# Substitutions in a minibinder against ribosome-binding factor A

The binder covered a mixed surface on ribosome-binding factor A from Hyphomonas neptunium, where a helix, a stretch of β-strand and the neighbouring loops presented nonpolar side chains, charged groups and exposed backbone.

Target sequence: MARRQTPPGLPSQRQLRAGEIVRHALAEIISREDFRDPDLSNVIVTVGEVRCSPDLKHANIFVTPLGDDSEEGRKRLADALTRAKGFLRTRLGREIELKFTPELHFIADSSYDEATAIDRLLNDPRVRRDVESEG

Starting sequence of the 80-residue helical minibinder: SEEIIRLAALYYFLKEYKETGDAELIAKIMEKARPDYSPEIAKNIRQLQVLIRRGGQFDLKAIYAQVKKRLAKAKAKAAQ

Here is the predicted structure of the unmutated complex.
């Protein structure tokens, strides 16, 4: 017998709060950890949006590296965090006040690409020359 | 030393942003004060400006902590 669920595609307030809790805790854990994996220790990790499943048993964690914004660099970071997900989940479980510690799914955050494209437009030589000559 | 310069630039930007709240002004000051910064440093500063414009989806405190830690480690290694 299936229970009534939150409508697909619209997160509940409970999911939004859980996502915020996980985002904050993971960012803290990652910032303090001295990872041995060079794909983690050689980058500054940005933890963006966290989307929890309706039952709060799964969390999609969108990540991007600050120092390597290429598509390959983003994938390499997500893959490295995925290799560490068991360790990270254990640390997360000690720090959050959720009924279940969600399983972690690290996803390369492509939204940075859109923001970078906008920034490139602002740094177009024609636009940039005008700004610099105004002083 | 290039890593130290890069991390120091990021550290300075984040520290001044924490105190002033004006990312565009700080970036402009840094460009004028250090026209010799590498294209990589300039790119990293633009990346931080993008993150700030996106707002509360990112924890800048955690980024600042990582930069501070890596700068300290790089300086300690260079002193050996």
């Amino acid at each position: 017998m299936a229970r009534r669920q939150t409508p697909p595609g619209l997160p509940s307030q409970r999911q939004l709060r859980a996502g915020e809790i996980v985002r904050h805790a993971l960012a803290e854990i990652i910032s303090r950890e001295d990872f041995r994996d060079p794909d983690l220790s050689n980058v500054i990790v940005t933890v963006g949006e966290v989307r929890c499943s309706p039952d709060l048993k799964h969390a999609n964690i969108f990540v991007t590296p600050l120092g390597d914004d290429s598509e390959e660099g983003r994938k390499r970071l997500a893959d490295a965090l995925t290799r560490a997900k068991g360790f990270l989940r254990t640390r997360l479980g000690r720090e959050i006040e959720l009924k279940f510690t969600p399983e972690l799914h690290f996803i390369a955050d492509s939204s940075y690409d859109e923001a970078t494209a906008i920034d490139r437009l602002l740094n177009d030589p024609r636009v940039r020359r005008d700004v610099e000559s105004e002083g | 030393s290039e890593e130290i310069i890069r991390l120091a630039a990021l550290y300075y930007f984040l520290k001044e942003y924490k105190e002033t709240g004006d990312a565009e002004l700080i970036a402009k000051i840094m460009e004028k004060a250090r026209p010799d910064y590498s294209p990589e440093i300039a790119k990293n500063i633009r990346q931080l400006q993008v993150l700030i414009r996106r707002g509360g989806q990112f924890d800048l405190k955690a980024i600042y902590a990582q930069v501070k830690k890596r700068l300290a480690k790089a300086k300690a290694k260079a002193a050996q």

At the start, binder helix 4 lay against target residues A27, S31 to D34 and N42 to G48, while helix 3 reached target L66, D69 and residues between S111 and D119. All structures and binding outcomes described here came from computation, not from experiment. Each variant was built on the best design so far, the incumbent, and compared with it.

## D59T

The binder substitution D59T sharply reduced predicted binding. In helix 4, D59 had only grazed target R23, H24 and A27. The threonine variant could not be placed reliably on the target, and such light original contacts did not explain so large a loss.

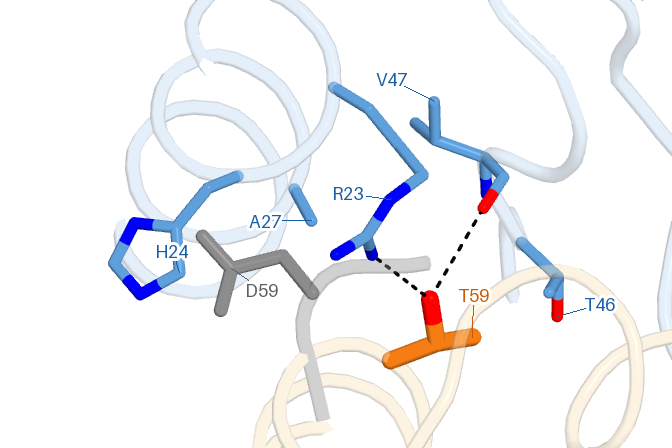
Binder substitution D59T, with the old side chain in gray, the new one in orange and target R23, H24, A27, T46 and V47 in blue. Throughout, dashed lines are the polar contacts of just the one model drawn; the text follows the consensus of the predictions, so the two can differ.

## Q66F

Predicted affinity decreased greatly with Q66F. Binder Q66 had rested against target S31, I44 and V45 and hydrogen-bonded to the V45 backbone. Phenylalanine is bulkier and cannot make that bond, which may be why no dependable complex emerged.

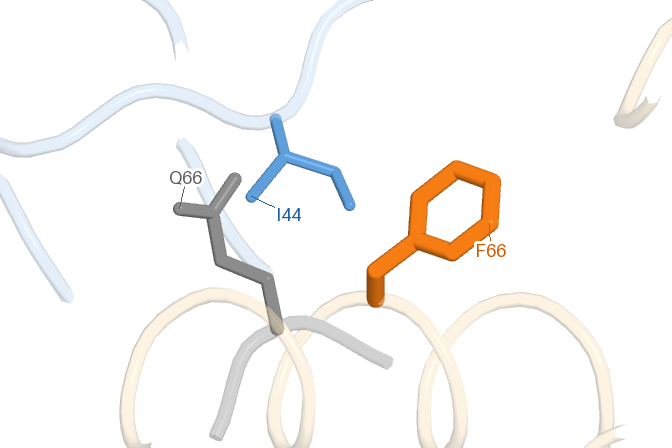
Q66F beside target I44, with the old binder laid onto the new pose.

## L7F

L7F, in binder helix 1, reduced predicted binding. The ring packed against target I44, which leucine had only brushed, but binder V67 lost its own contact with I44, and binder K69 and R70 lost hydrogen bonds to the backbone of target R32 and N42, respectively. Although contacts formed elsewhere, the larger side chain may have unsettled helix 4.

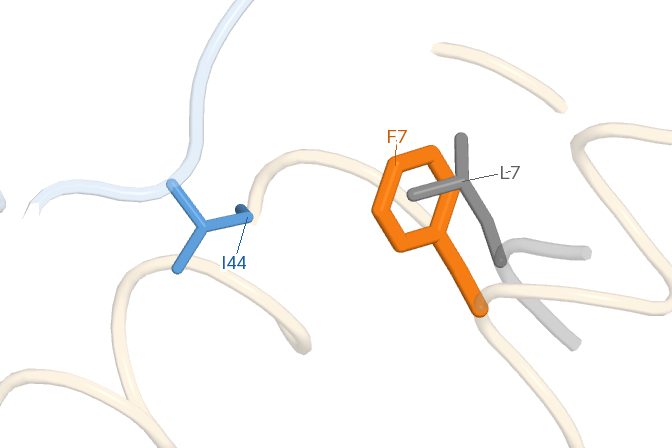
L7F beside target I44.

## G56D, R70Y and K75L

Together, G56D, R70Y and K75L left predicted binding essentially unchanged, and the starting design remained the incumbent. Binder Y70 lay against target N42 and I44 without the backbone hydrogen bond that arginine had made, while neither D56 nor L75 engaged the target consistently. New contacts at target L66 and G67 may have offset packing lost at T46 and G48.

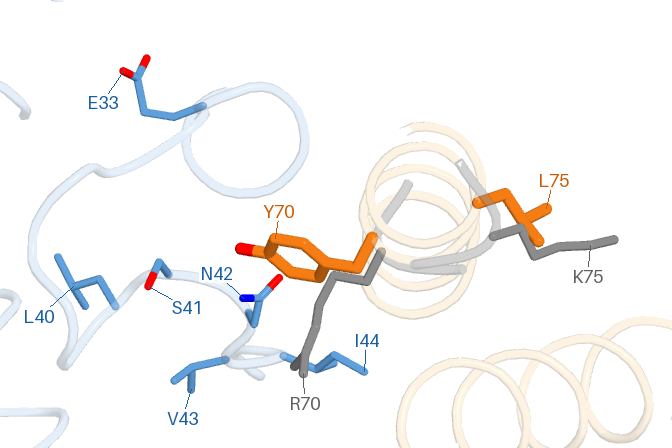
R70Y and K75L, shown with target E33 and L40 to I44.

## F58E

With F58E, predicted affinity decreased. Binder F58 had covered target T46 and G48 on the strand, whereas glutamate lay against H24 on the helix. Binder D59 gained a salt bridge with target R23, but V50, L51 and V67 each lost packing, suggesting that a charged group was a poor replacement for the nonpolar ring.

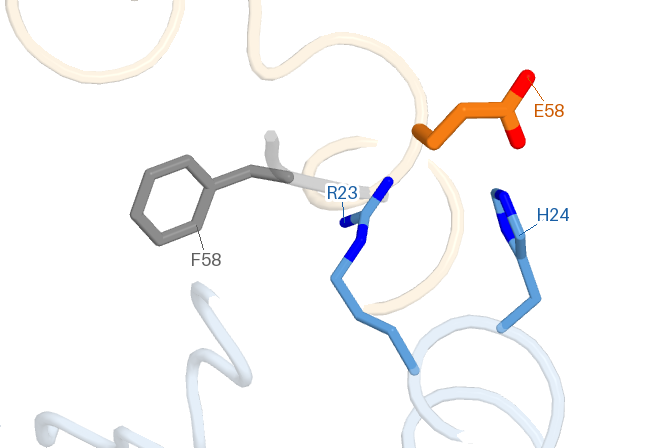
F58E near target R23 and H24, with the old binder superposed on the new pose.

## R54M, F58Y and Q66W

Combining R54M, F58Y and Q66W greatly reduced predicted binding. No reliable bound arrangement was found. The substitutions removed side chains that had hydrogen-bonded to target S111 and V45 and altered the ring over T46. The result resembled that of Q66F, although it could not be assigned to tryptophan alone.

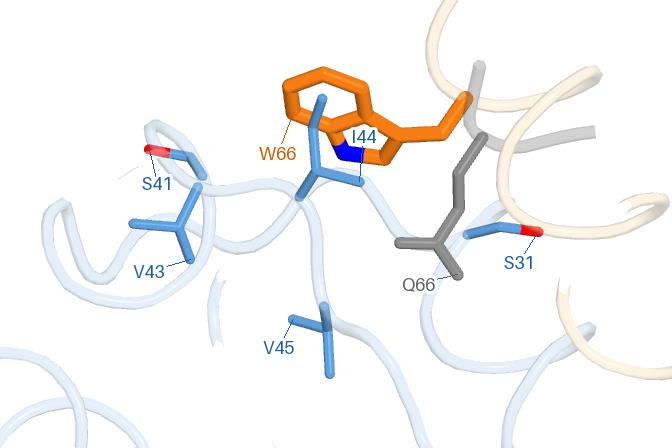
Q66W, shown with target S31, S41, V43, I44 and V45.

## F58N

Predicted binding was reduced by F58N. Like glutamate, asparagine met target H24 instead of T46 and G48, and binder L51 and A62 lost their packing on target T46 and A27. Because a neutral polar residue also fared poorly, lost hydrophobic surface seemed a likelier cause than charge alone.

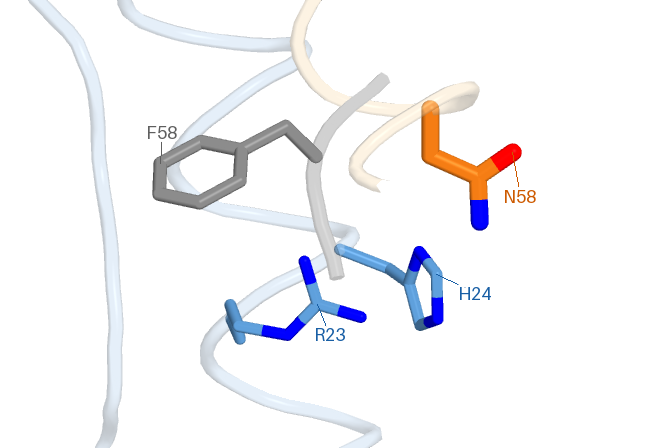
F58N near target R23 and H24, with the old binder overlaid on the new pose.

## R54D, F58E and Q66R

A large decrease in predicted affinity followed R54D, F58E and Q66R. This variant reversed a charge beside target S111 and introduced charges where the binder had met the strand. Its placement was too uncertain for contacts to be read, but the loss exceeded that from F58E alone.

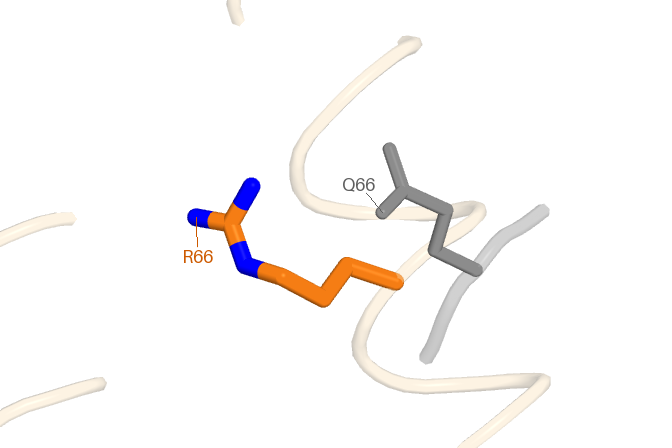
Q66R, with the old binder laid onto the new pose and no target residue near enough to draw.

## Q57L, F58H and K69S

Predicted binding was about the same after Q57L, F58H and K69S, which were not retained. Binder L57 and S69 made no lasting target contact, so the bonds from K69 to the target backbone at S31 to E33 and its salt bridge with D34 disappeared. In possible compensation, binder H58 hydrogen-bonded to and packed against target R23 and H24, and binder D59 paired with R23.

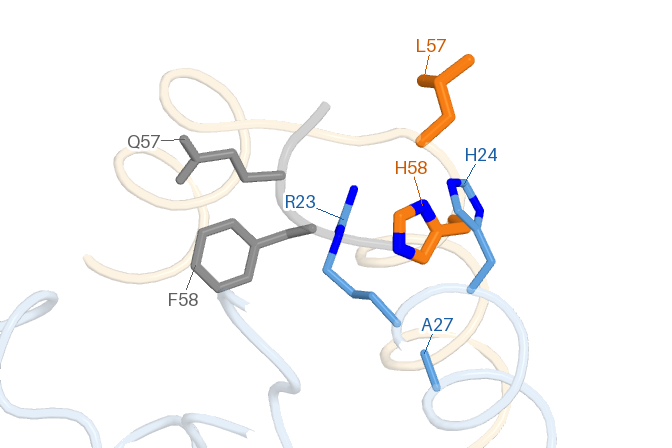
F58H and Q57L with target R23, H24 and A27, the old binder superposed on the new pose.

## K43N, Q47N and Q66V

The variant carrying K43N, Q47N and Q66V had far lower predicted affinity. Binder K43 had formed a salt bridge, and Q47 a hydrogen bond, with target D69. The shorter asparagines may have fallen out of reach, and valine could not bond to the target V45 backbone, but no trustworthy complex was available to check these ideas.

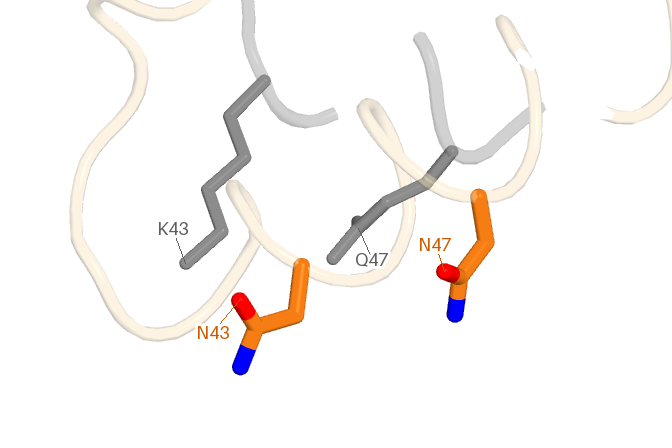
Q47N and K43N, with the old binder overlaid on the new pose and no target residue within drawing range.

## D59Q, Q66L and R70Q

D59Q, Q66L and R70Q together reduced predicted binding severely. All three lay in helix 4, where Q66 and R70 had bonded to the backbone of target V45 and N42. As with every earlier replacement of Q66, the binder had no well-defined position, which cast suspicion on Q66L without isolating it.

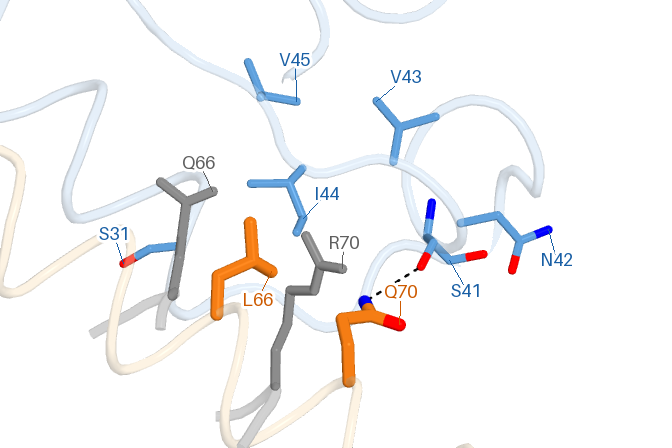
Q66L and R70Q, shown with target S31 and S41 to V45.

## R46L

R46L made no appreciable difference to predicted binding and was not carried forward. In binder helix 3, a salt bridge with target D119 gave way to packing against T116, D119 and R120. The ion pair therefore appeared replaceable.

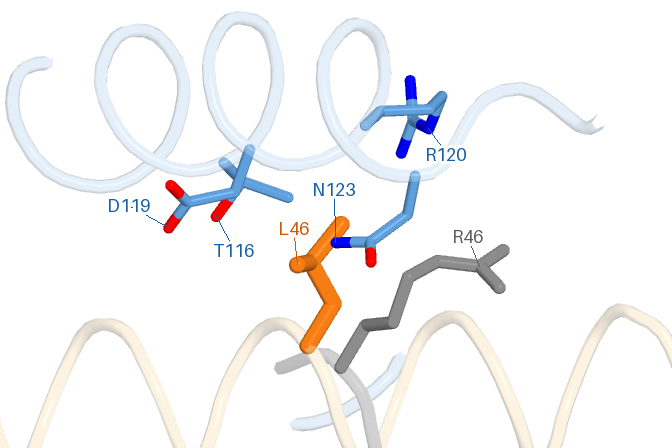
R46L among target T116, D119, R120 and N123.

## K69Y

Predicted affinity fell steeply with K69Y. Tyrosine merely leaned on target D34, whereas lysine had paired with its charge and bonded to the backbone of S31 to E33. Binder V50, L51 and R54 also lost contacts. Since K69S had been tolerated in combination, the bulk of the ring or the lack of compensating substitutions may have mattered alongside the missing amine.

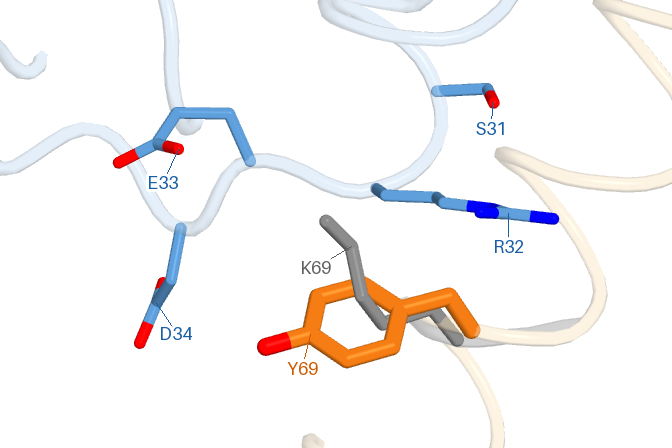
K69Y beside target S31, R32, E33 and D34.

## I29E, G56D and R70Y

I29E, G56D and R70Y improved predicted binding, and this variant became the incumbent. Binder D56 formed a salt bridge with target R23, which glycine had scarcely reached. Binder Y70 packed along target S41 to I44 and hydrogen-bonded to the backbone of L40 and V43, an arrangement suited to a broad ring tipped with a hydroxyl. E29, in binder helix 2, made no persistent target contact.

G56D and R70Y had formed neither the salt bridge nor these hydrogen bonds when accompanied by K75L, so their value apparently depended on the rest of the sequence.

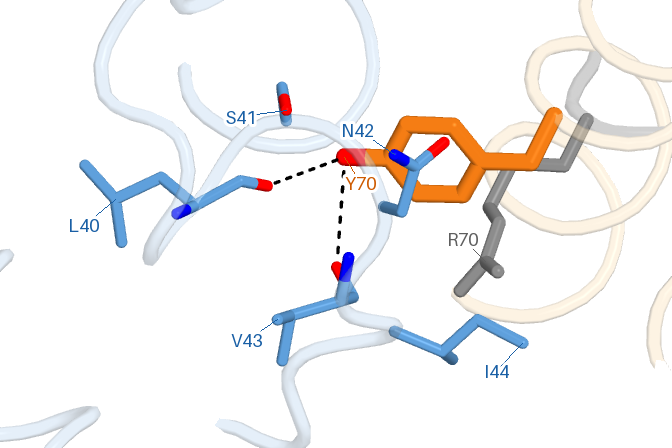
R70Y beside target L40, S41, N42, V43 and I44.

## K75L

Adding K75L to the new incumbent left predicted binding effectively unchanged, so lysine was kept. Neither side chain held a contact with the target, although some contacts shifted elsewhere. This variant differed from the earlier G56D, R70Y and K75L combination only by I29E, hinting at an indirect contribution from E29 that its contacts did not explain.

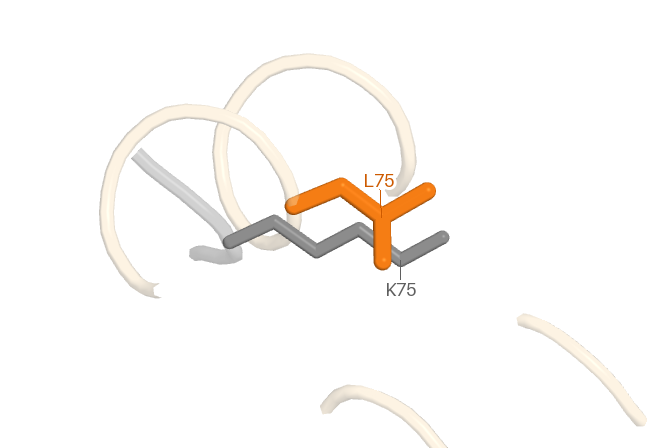
K75L, with no target residue close enough to be shown.

## F58L

Predicted affinity increased with F58L, which was carried forward. In the incumbent, binder F58 lay against target H24 and A27 and no longer against the strand. Leucine kept those contacts and added R23, while binder I63 gained packing on target I44. A smaller side chain that remained nonpolar may have seated helix 4 more snugly.

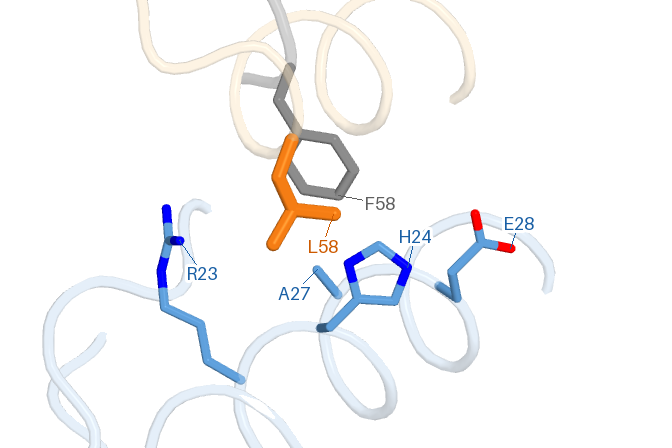
F58L with target R23, H24, A27 and E28.

## D59Q

D59Q slightly improved predicted binding and was retained. Binder D59 had by then been forming a salt bridge with target R23; glutamine instead packed against T46 and hydrogen-bonded to the V47 backbone. Its longer amide side chain plausibly reached the strand in a way that short, branched threonine could not, although D59T had been tested on the starting design.

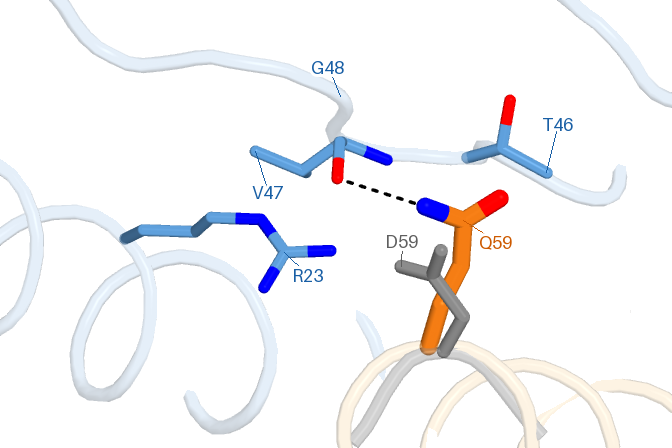
D59Q with target R23, T46, V47 and G48.

## The design carrying I29E, G56D, F58L, D59Q and R70Y

The last incumbent was the best design overall, with a confidently modelled interface and predicted binding greatly improved over the start.

Final sequence: SEEIIRLAALYYFLKEYKETGDAELIAKEMEKARPDYSPEIAKNIRQLQVLIRRGDQLQLKAIYAQVKKYLAKAKAKAAQ

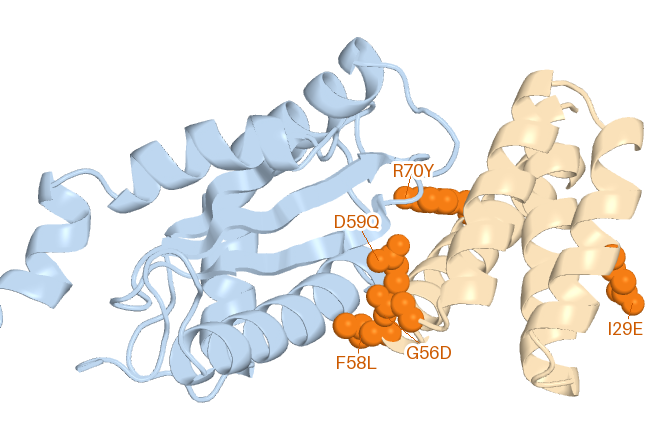
The whole final complex, with the target in pale blue, the binder in pale orange and side chains that differ from the start as orange spheres.

The predictions favored an interface carried mainly by binder helix 4, with side chains that hydrogen-bonded to exposed target backbone: glutamine at 59 for V47, glutamine at 66 for V45, lysine at 69 for S31 and E33, and tyrosine at 70 for L40 and V43. Nonpolar packing accompanied these bonds, with binder L58 against target R23 and H24, and binder I63 and V67 against target I44. Around this core, binder D56, K43 and K73 formed salt bridges with target R23, D69 and D34, respectively. D56 and Y70 were favored only as a set with E29, whereas positions 46 and 75 accepted leucine without benefit.

The predictions disfavored glutamate or asparagine at binder position 58, threonine at 59, phenylalanine at 7 and tyrosine at 69. Most consistently, they favored keeping Q66, since every variant that replaced it showed a large decrease in predicted affinity.